Researcher: The target is a YCII-related domain-containing protein from Cyanophyceae, with this sequence: MPWFVKIEEGKVDKPTFDQYVPAHKAYIQDLIAKGHKARTGYWAEQRGGMLLFEAASKEEAEAIVADDPLVKHGCVNYQLYEWRIVME

The starting minibinder is: SNSPLSEKLISKIEAKVDKALSKKISPPLRDMLKSVKRVTEFLAEKVTKKRTEYFLALVKNVYDTWKDDPKVAEVVKLLAEIYELAEEIYEDA

The two are predicted to dock like this:
């Protein structure tokens, strides 16, 4: 399946963001269970983070990222890219 | 196809997830329970030890997040019951 990358920046203060972190983790567990090979993290020294995952199409990837609790509750802004792997 | 035992246990889990979702709950808990519901449906399609392991891990995450909040004690009890049913599914798978 194609790979996709969501690059995100926080929009809200830490307490508000942290309120949804457990829901975001449950959402990632859902994606992993379904074989999307999801990996989520945040940058060590600047605001923001990244979600990496497989999906069958751009349309599916868009639906996946729209369902992220951090997106649904306005905690992040994001850009979504299809990632073409050159070497592994 | 799924065993009769697993089908029965999944039906019980489905009812308990729906009951938890019917309670007065905050948006973060609702989102987590919706994830549980979706993974329950995924497990119901084909029961395997691997899918059941993912389900157990998800339910434990939700339980551990909320176990000390007295406002949602009814939901926490349902999650504990769901976990026990899923352990039986794991042993049967």
């Amino acid at each position: 399946m194609p790979w996709f990358v969501k690059i995100e920046e926080g929009k809200v203060d830490k307490p508000t963001f942290d309120q949804y972190v457990p829901a975001h983790k449950a959402y990632i567990q859902d994606l992993i269970a379904k074989g999307h090979k999801a990996r989520t993290g945040y940058w060590a020294e600047q605001r923001g983070g990244m979600l990496l995952f497989e999906a069958a199409s751009k349309e599916e990837a868009e639906a996946i990222v729209a369902d992220d609790p951090l997106v649904k509750h306005g905690c992040v802004n994001y850009q979504l890219y299809e990632w073409r792997i050159v070497m592994e | 196809s799924n065993s009769p035992l697993s089908e029965k246990l999944i039906s019980k889990i489905e009812a308990k997830v729906d009951k938890a979702l019917s309670k007065k709950i905050s948006p973060p808990l609702r989102d987590m329970l919706k994830s549980v519901k979706r993974v329950t449906e995924f497990l119901a399609e084909k029961v395997t030890k691997k899918r059941t392991e993912y389900f157990l891990a998800l339910v434990k995450n939700v339980y551990d997040t909320w176990k000390d909040d007295p406002k949602v004690a009814e939901v926490v009890k349902l999650l504990a019951e769901i976990y026990e049913l899923a352990e039986e599914i794991y042993e049967d798978a």

Modeller: All structures and changes in binding here come from a computational model judging predicted interfaces, not from measurement.

Researcher: What does M32I, in the binder's second helix, do?

Modeller: It underperforms the starting design in silico by a wide margin. Met32 lies against the target's Pro22, Ala23 and Ala26, whereas the mutant has no reliable predicted placement. Flexible methionine may fit this helical surface better than isoleucine, which branches near the backbone.

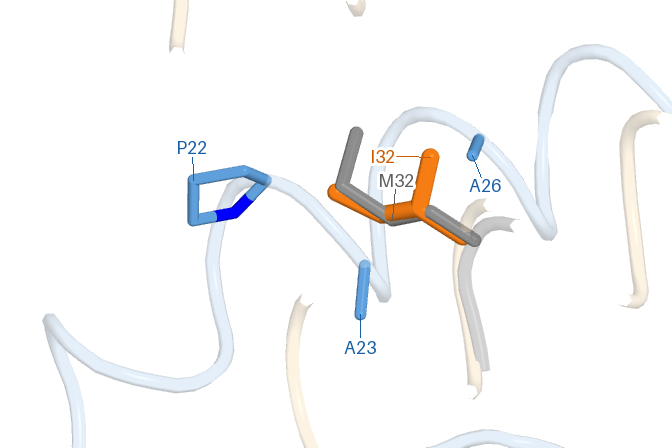
M32I is shown with the old side chain in gray, the new one in orange, and target Pro22, Ala23 and Ala26 in blue. The close-ups each come from a single predicted structure, whose polar contacts are dashed; only those that persist from model to model count as bonds in the text.

Researcher: What about K46N in a loop, with Y54R and A57K in the third helix?

Modeller: That mutant underperforms in silico. Binder Tyr54 rests on target Ile32 and Ala33; arginine keeps Ala33 and hydrogen-bonds to Ile32's backbone. Position 57 retains its backbone hydrogen bond to target Gln29, position 46 still has no lasting contact, and binder Val39 gains Ala33. These contacts don't explain the decline.

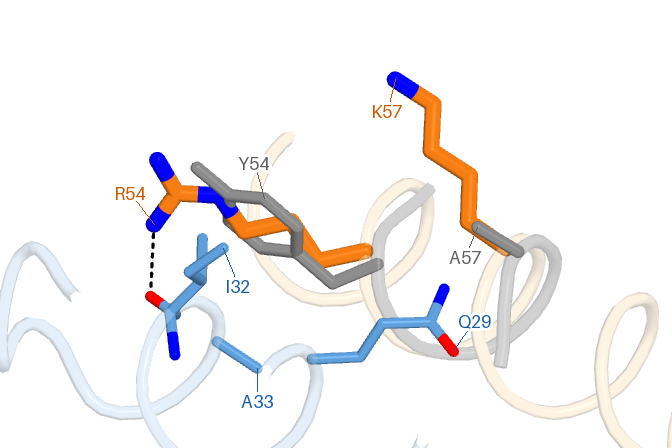
Y54R and A57K appear beside target Gln29, Ile32 and Ala33.

Researcher: And T65R, further along the third helix?

Modeller: In silico, it underperforms badly. Thr65 sits against target Pro22, and with arginine the binder cannot be placed with confidence. A long, charged side chain probably suits that nonpolar ring poorly.

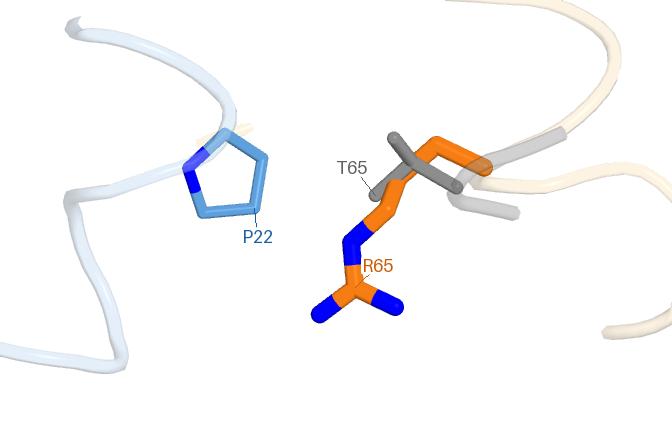
T65R is drawn next to target Pro22.

Researcher: How does S35N fare in the second helix?

Modeller: It underperforms heavily in silico. Ser35 nestles against target Ala26, and asparagine leaves no trustworthy model of the complex. There may be room here for only a small side chain.

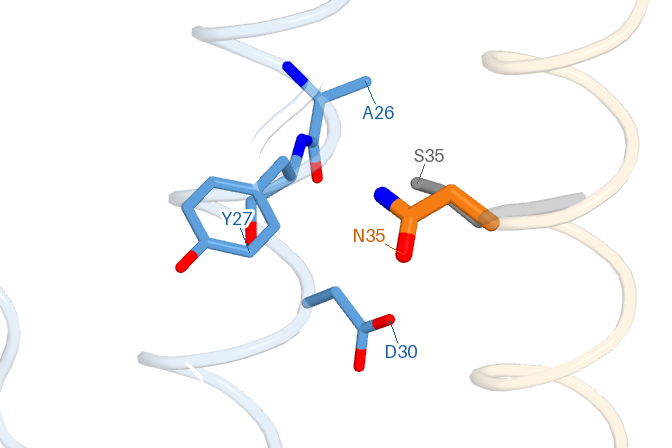
S35N is overlaid on the earlier design's pose, near target Ala26, Tyr27 and Asp30.

Researcher: Suppose S35N comes with N61H and T65A in the third helix?

Modeller: The combination also falls far short in silico, with no dependable pose. Besides Ser35, it replaces Asn61, which hydrogen-bonds to target Gln29, and Thr65, which meets target Pro22. S35N could account for this alone, so all we learn of the others is that they don't rescue it.

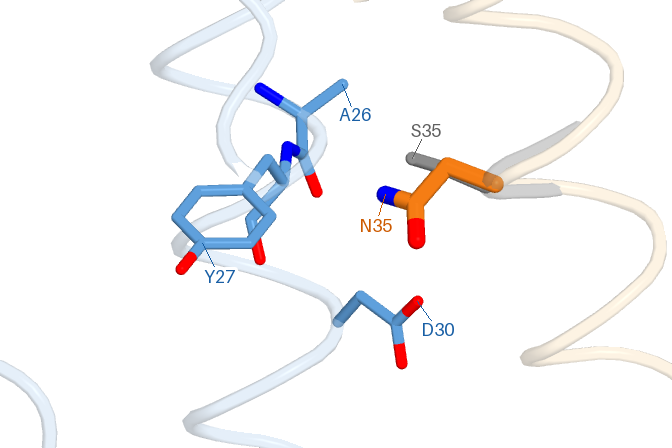
S35N from the combined mutant is laid onto the earlier pose, beside target Ala26, Tyr27 and Asp30.

Researcher: What happens with D31F in the second helix?

Modeller: It greatly underperforms in silico. Asp31 touches target Pro69, forms a salt bridge with Lys72 and hydrogen-bonds to His73. Phenylalanine can supply neither polar interaction, which may be why the binder's placement becomes uncertain.

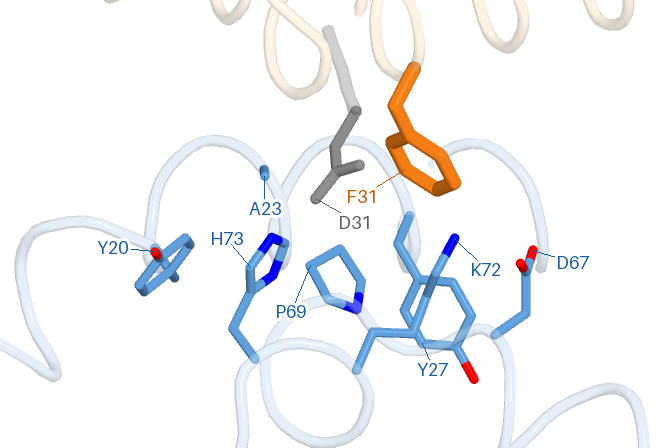
D31F is shown among target residues including Pro69, Lys72 and His73.

Researcher: And Y54L by itself?

Modeller: This one underperforms sharply in silico. Leucine keeps tyrosine's contact with target Ala33 but loses Ile32, while binder Val39 picks up Ala33. Leucine's shorter reach may matter, though the contacts hardly explain so large a drop.

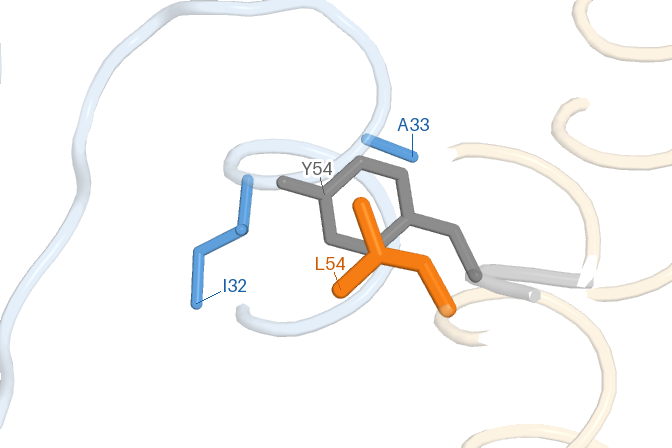
Y54L appears with target Ile32 and Ala33.

Researcher: What of T40V in the second helix, with T52V and A57E in the third?

Modeller: Together they outperform the starting design in silico, and this mutant becomes the current lead. Positions 40 and 52 have no steady target contact before or after, and Glu57 keeps alanine's backbone hydrogen bond to target Gln29. The valines might stabilize the binder's fold, but the contacts reveal no cause, and no mutation can be credited alone.

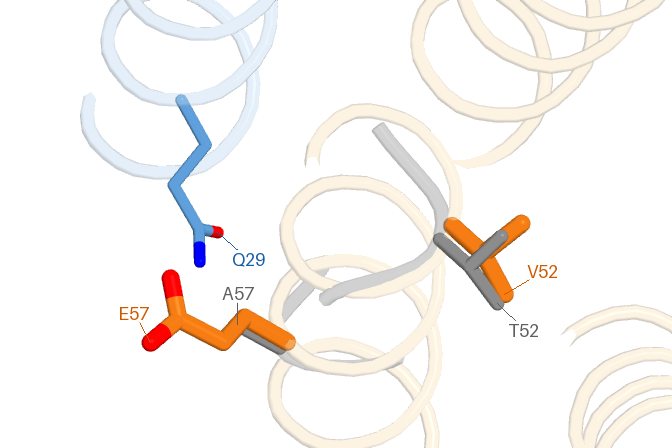
A57E and T52V are drawn with target Gln29.

Researcher: Building on that, what does E57F do?

Modeller: It underperforms the current lead in silico. Glu57's backbone hydrogen bond to target Gln29 disappears, and phenylalanine only grazes that residue. The ring seems to find little to pack against in return.

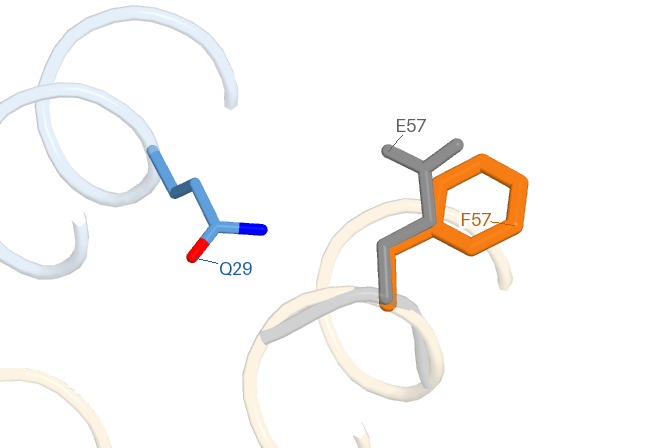
E57F is shown beside target Gln29.

Researcher: How about Y54K, E57K and W66Y, all in the third helix?

Modeller: In silico, the set underperforms. Lys54 still meets target Ile32 and Ala33, Lys57 keeps the backbone bond to target Gln29, and position 66 stays without a regular partner. Binder Ser35 even gains target Asp30, so the contacts leave the loss unexplained.

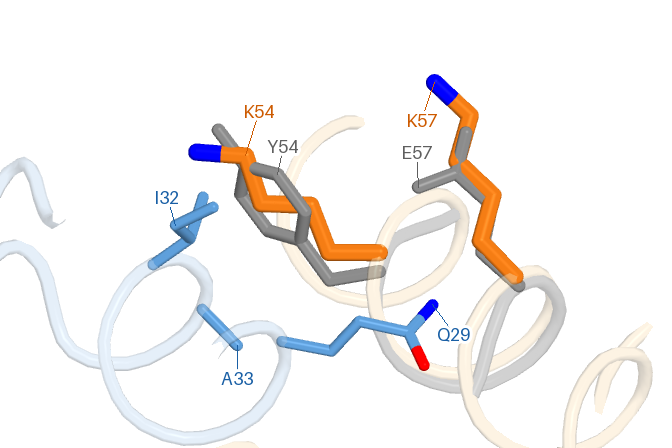
Y54K and E57K appear near target Gln29, Ile32 and Ala33.

Researcher: What comes of R38M in the second helix?

Modeller: It underperforms severely in silico, and no convincing complex emerges. Arg38 forms salt bridges with target Asp30 and Asp67, although it lies near the target's Lys34. Neutral methionine would remove both attraction and repulsion, and the attraction appears to matter more.

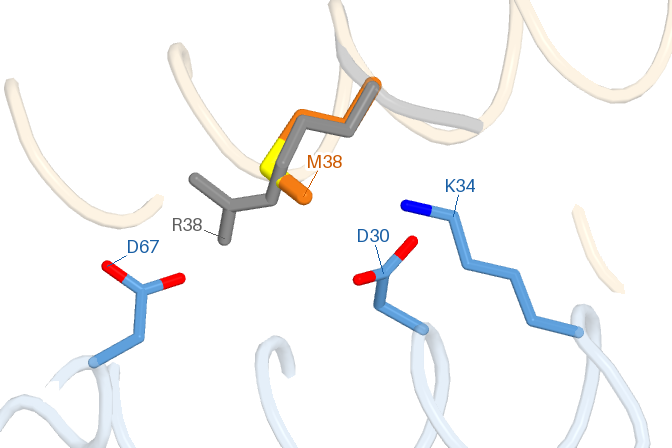
R38M is drawn with target Asp30, Lys34 and Asp67.

Researcher: And P28A and F42G in the second helix, together with N61H?

Modeller: They underperform by a long way in silico, leaving the pose unresolved. In the current lead, Pro28 rests on target Gln19 and Tyr20, Phe42 on target Ala33 and Lys34, and Asn61 touches and hydrogen-bonds to target Gln29. Lost packing and glycine's tendency to loosen helices are plausible causes, but the effects can't be separated.

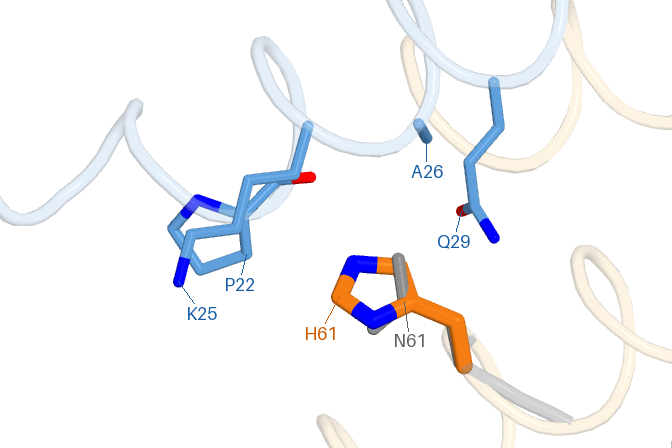
N61H is overlaid on the earlier pose, by target Pro22, Lys25, Ala26 and Gln29.

Researcher: What does N61F do alone?

Modeller: It outperforms the current lead in silico and is carried forward. Asparagine engaged only target Gln29, whereas phenylalanine spreads across Pro22, Lys25, Ala26 and Gln29. The hydrogen bonds from binder Asn61 and Glu57's backbone both go, so covering the nonpolar parts of this target helix seems to be worth more.

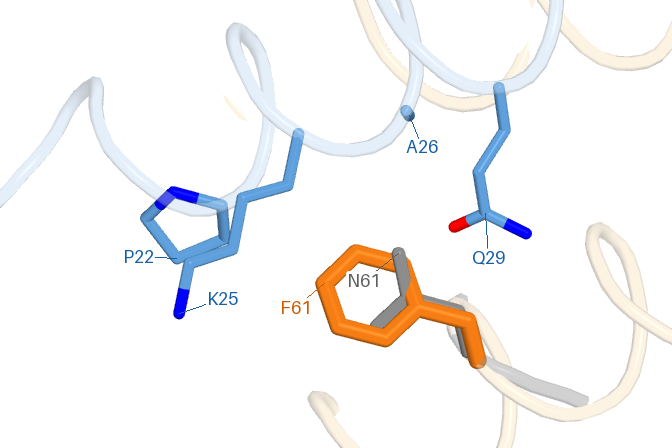
N61F is shown against target Pro22, Lys25, Ala26 and Gln29.

Researcher: How do D31H, M32I and E57Q fare together?

Modeller: That mutant strongly underperforms in silico and has no credible placement. It gives up Asp31's salt bridge to target Lys72 and replaces Met32 at target Pro22, Ala23 and Ala26, while Glu57 was only brushing target Gln29. M32I was already damaging alone, so the others' share is unclear.

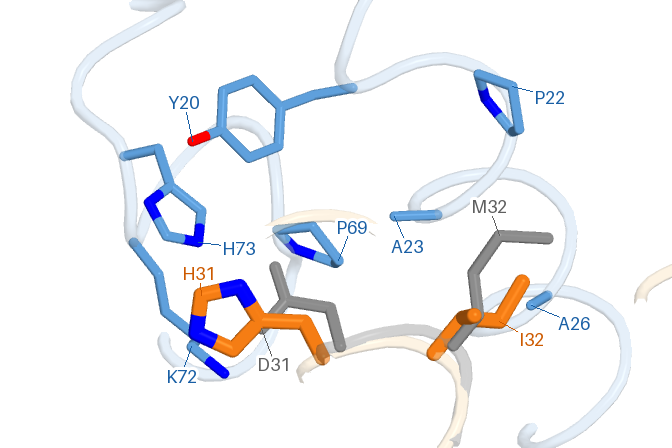
D31H and M32I are laid onto the earlier pose, with target residues including Pro22, Ala23, Ala26, Lys72 and His73.

Researcher: What about I25V in a loop, K34E in the second helix, and Y54K?

Modeller: In silico, this mutant outperforms the current lead and replaces it. The binder's Lys34 sat near the like-charged target Lys72, and Glu34 now forms a salt bridge there. Position 25 still makes no steady contact, and Lys54 keeps target Ala33 but not Ile32. Binder Ser35 gains target Asp30, while Arg38 loses its bridge to target Asp67. The charge reversal is a plausible source of the gain, but no mutant isolates it.

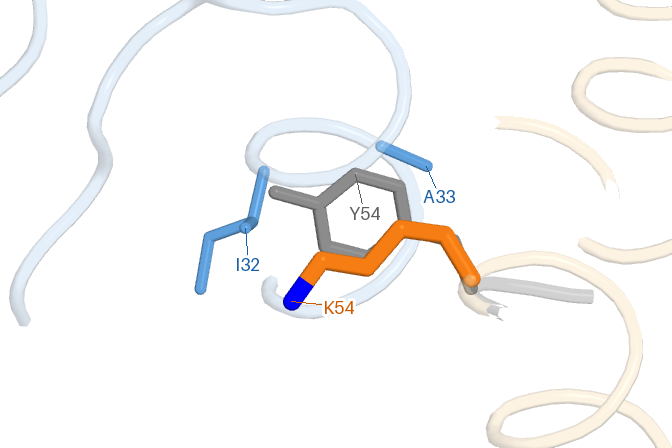
Y54K appears beside target Ile32 and Ala33.

Researcher: And M32Q, with L58R and F61V in the third helix?

Modeller: They underperform drastically in silico, with no reliable bound arrangement. Met32, Leu58 and Phe61 converge on target Ala26, and the latter two also lie against target Gln29. Adding polarity and charge while shrinking the ring probably disrupts that nonpolar cluster.

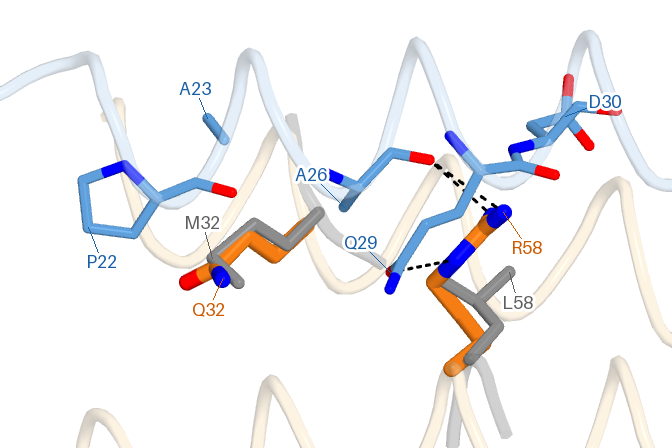
L58R and M32Q are drawn with target Pro22, Ala23, Ala26, Gln29 and Asp30.

Researcher: Which design comes out best overall?

Modeller: The one carrying I25V, K34E, T40V, T52V, Y54K, A57E and N61F. It far outperforms the start in silico, with a confidently predicted interface. Its sequence is: SNSPLSEKLISKIEAKVDKALSKKVSPPLRDMLESVKRVVEFLAEKVTKKRVEKFLELVKFVYDTWKDDPKVAEVVKLLAEIYELAEEIYEDA

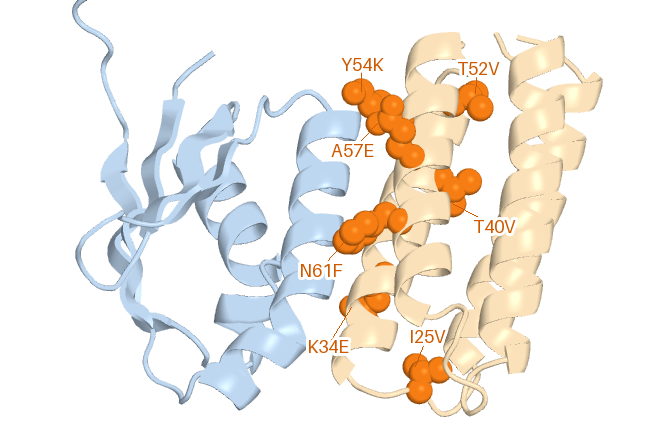
The final complex is shown with the target in pale blue, the binder in pale orange, and side chains that differ from the start as orange spheres.

Researcher: So what does this target want from a binder?

Modeller: The predictions favor nonpolar cover over the target helix around Pro22 and Ala26, supplied by binder Met32, Leu58 and an aromatic Phe61, with compact Ser35 and Thr65 alongside. Binder Pro27 and Pro28 cover target Tyr20 at one end, while Val39 and Phe42 meet target Ala33 and Lys34 at the other, though none of those binder residues is tested alone.

They also favor complementary charges: binder Asp31, and probably Glu34, facing target Lys72, and binder Arg38 facing target Asp30. Binder positions 54 and 57 are less clear, since Lys54 appears in both a gain and a loss, and Glu57 arrives only alongside other mutations.

For predicted binding, avoid isoleucine at binder position 32, larger side chains such as asparagine at 35 or arginine at 65, nonpolar replacements for Asp31 or Arg38, leucine at 54 and phenylalanine at 57.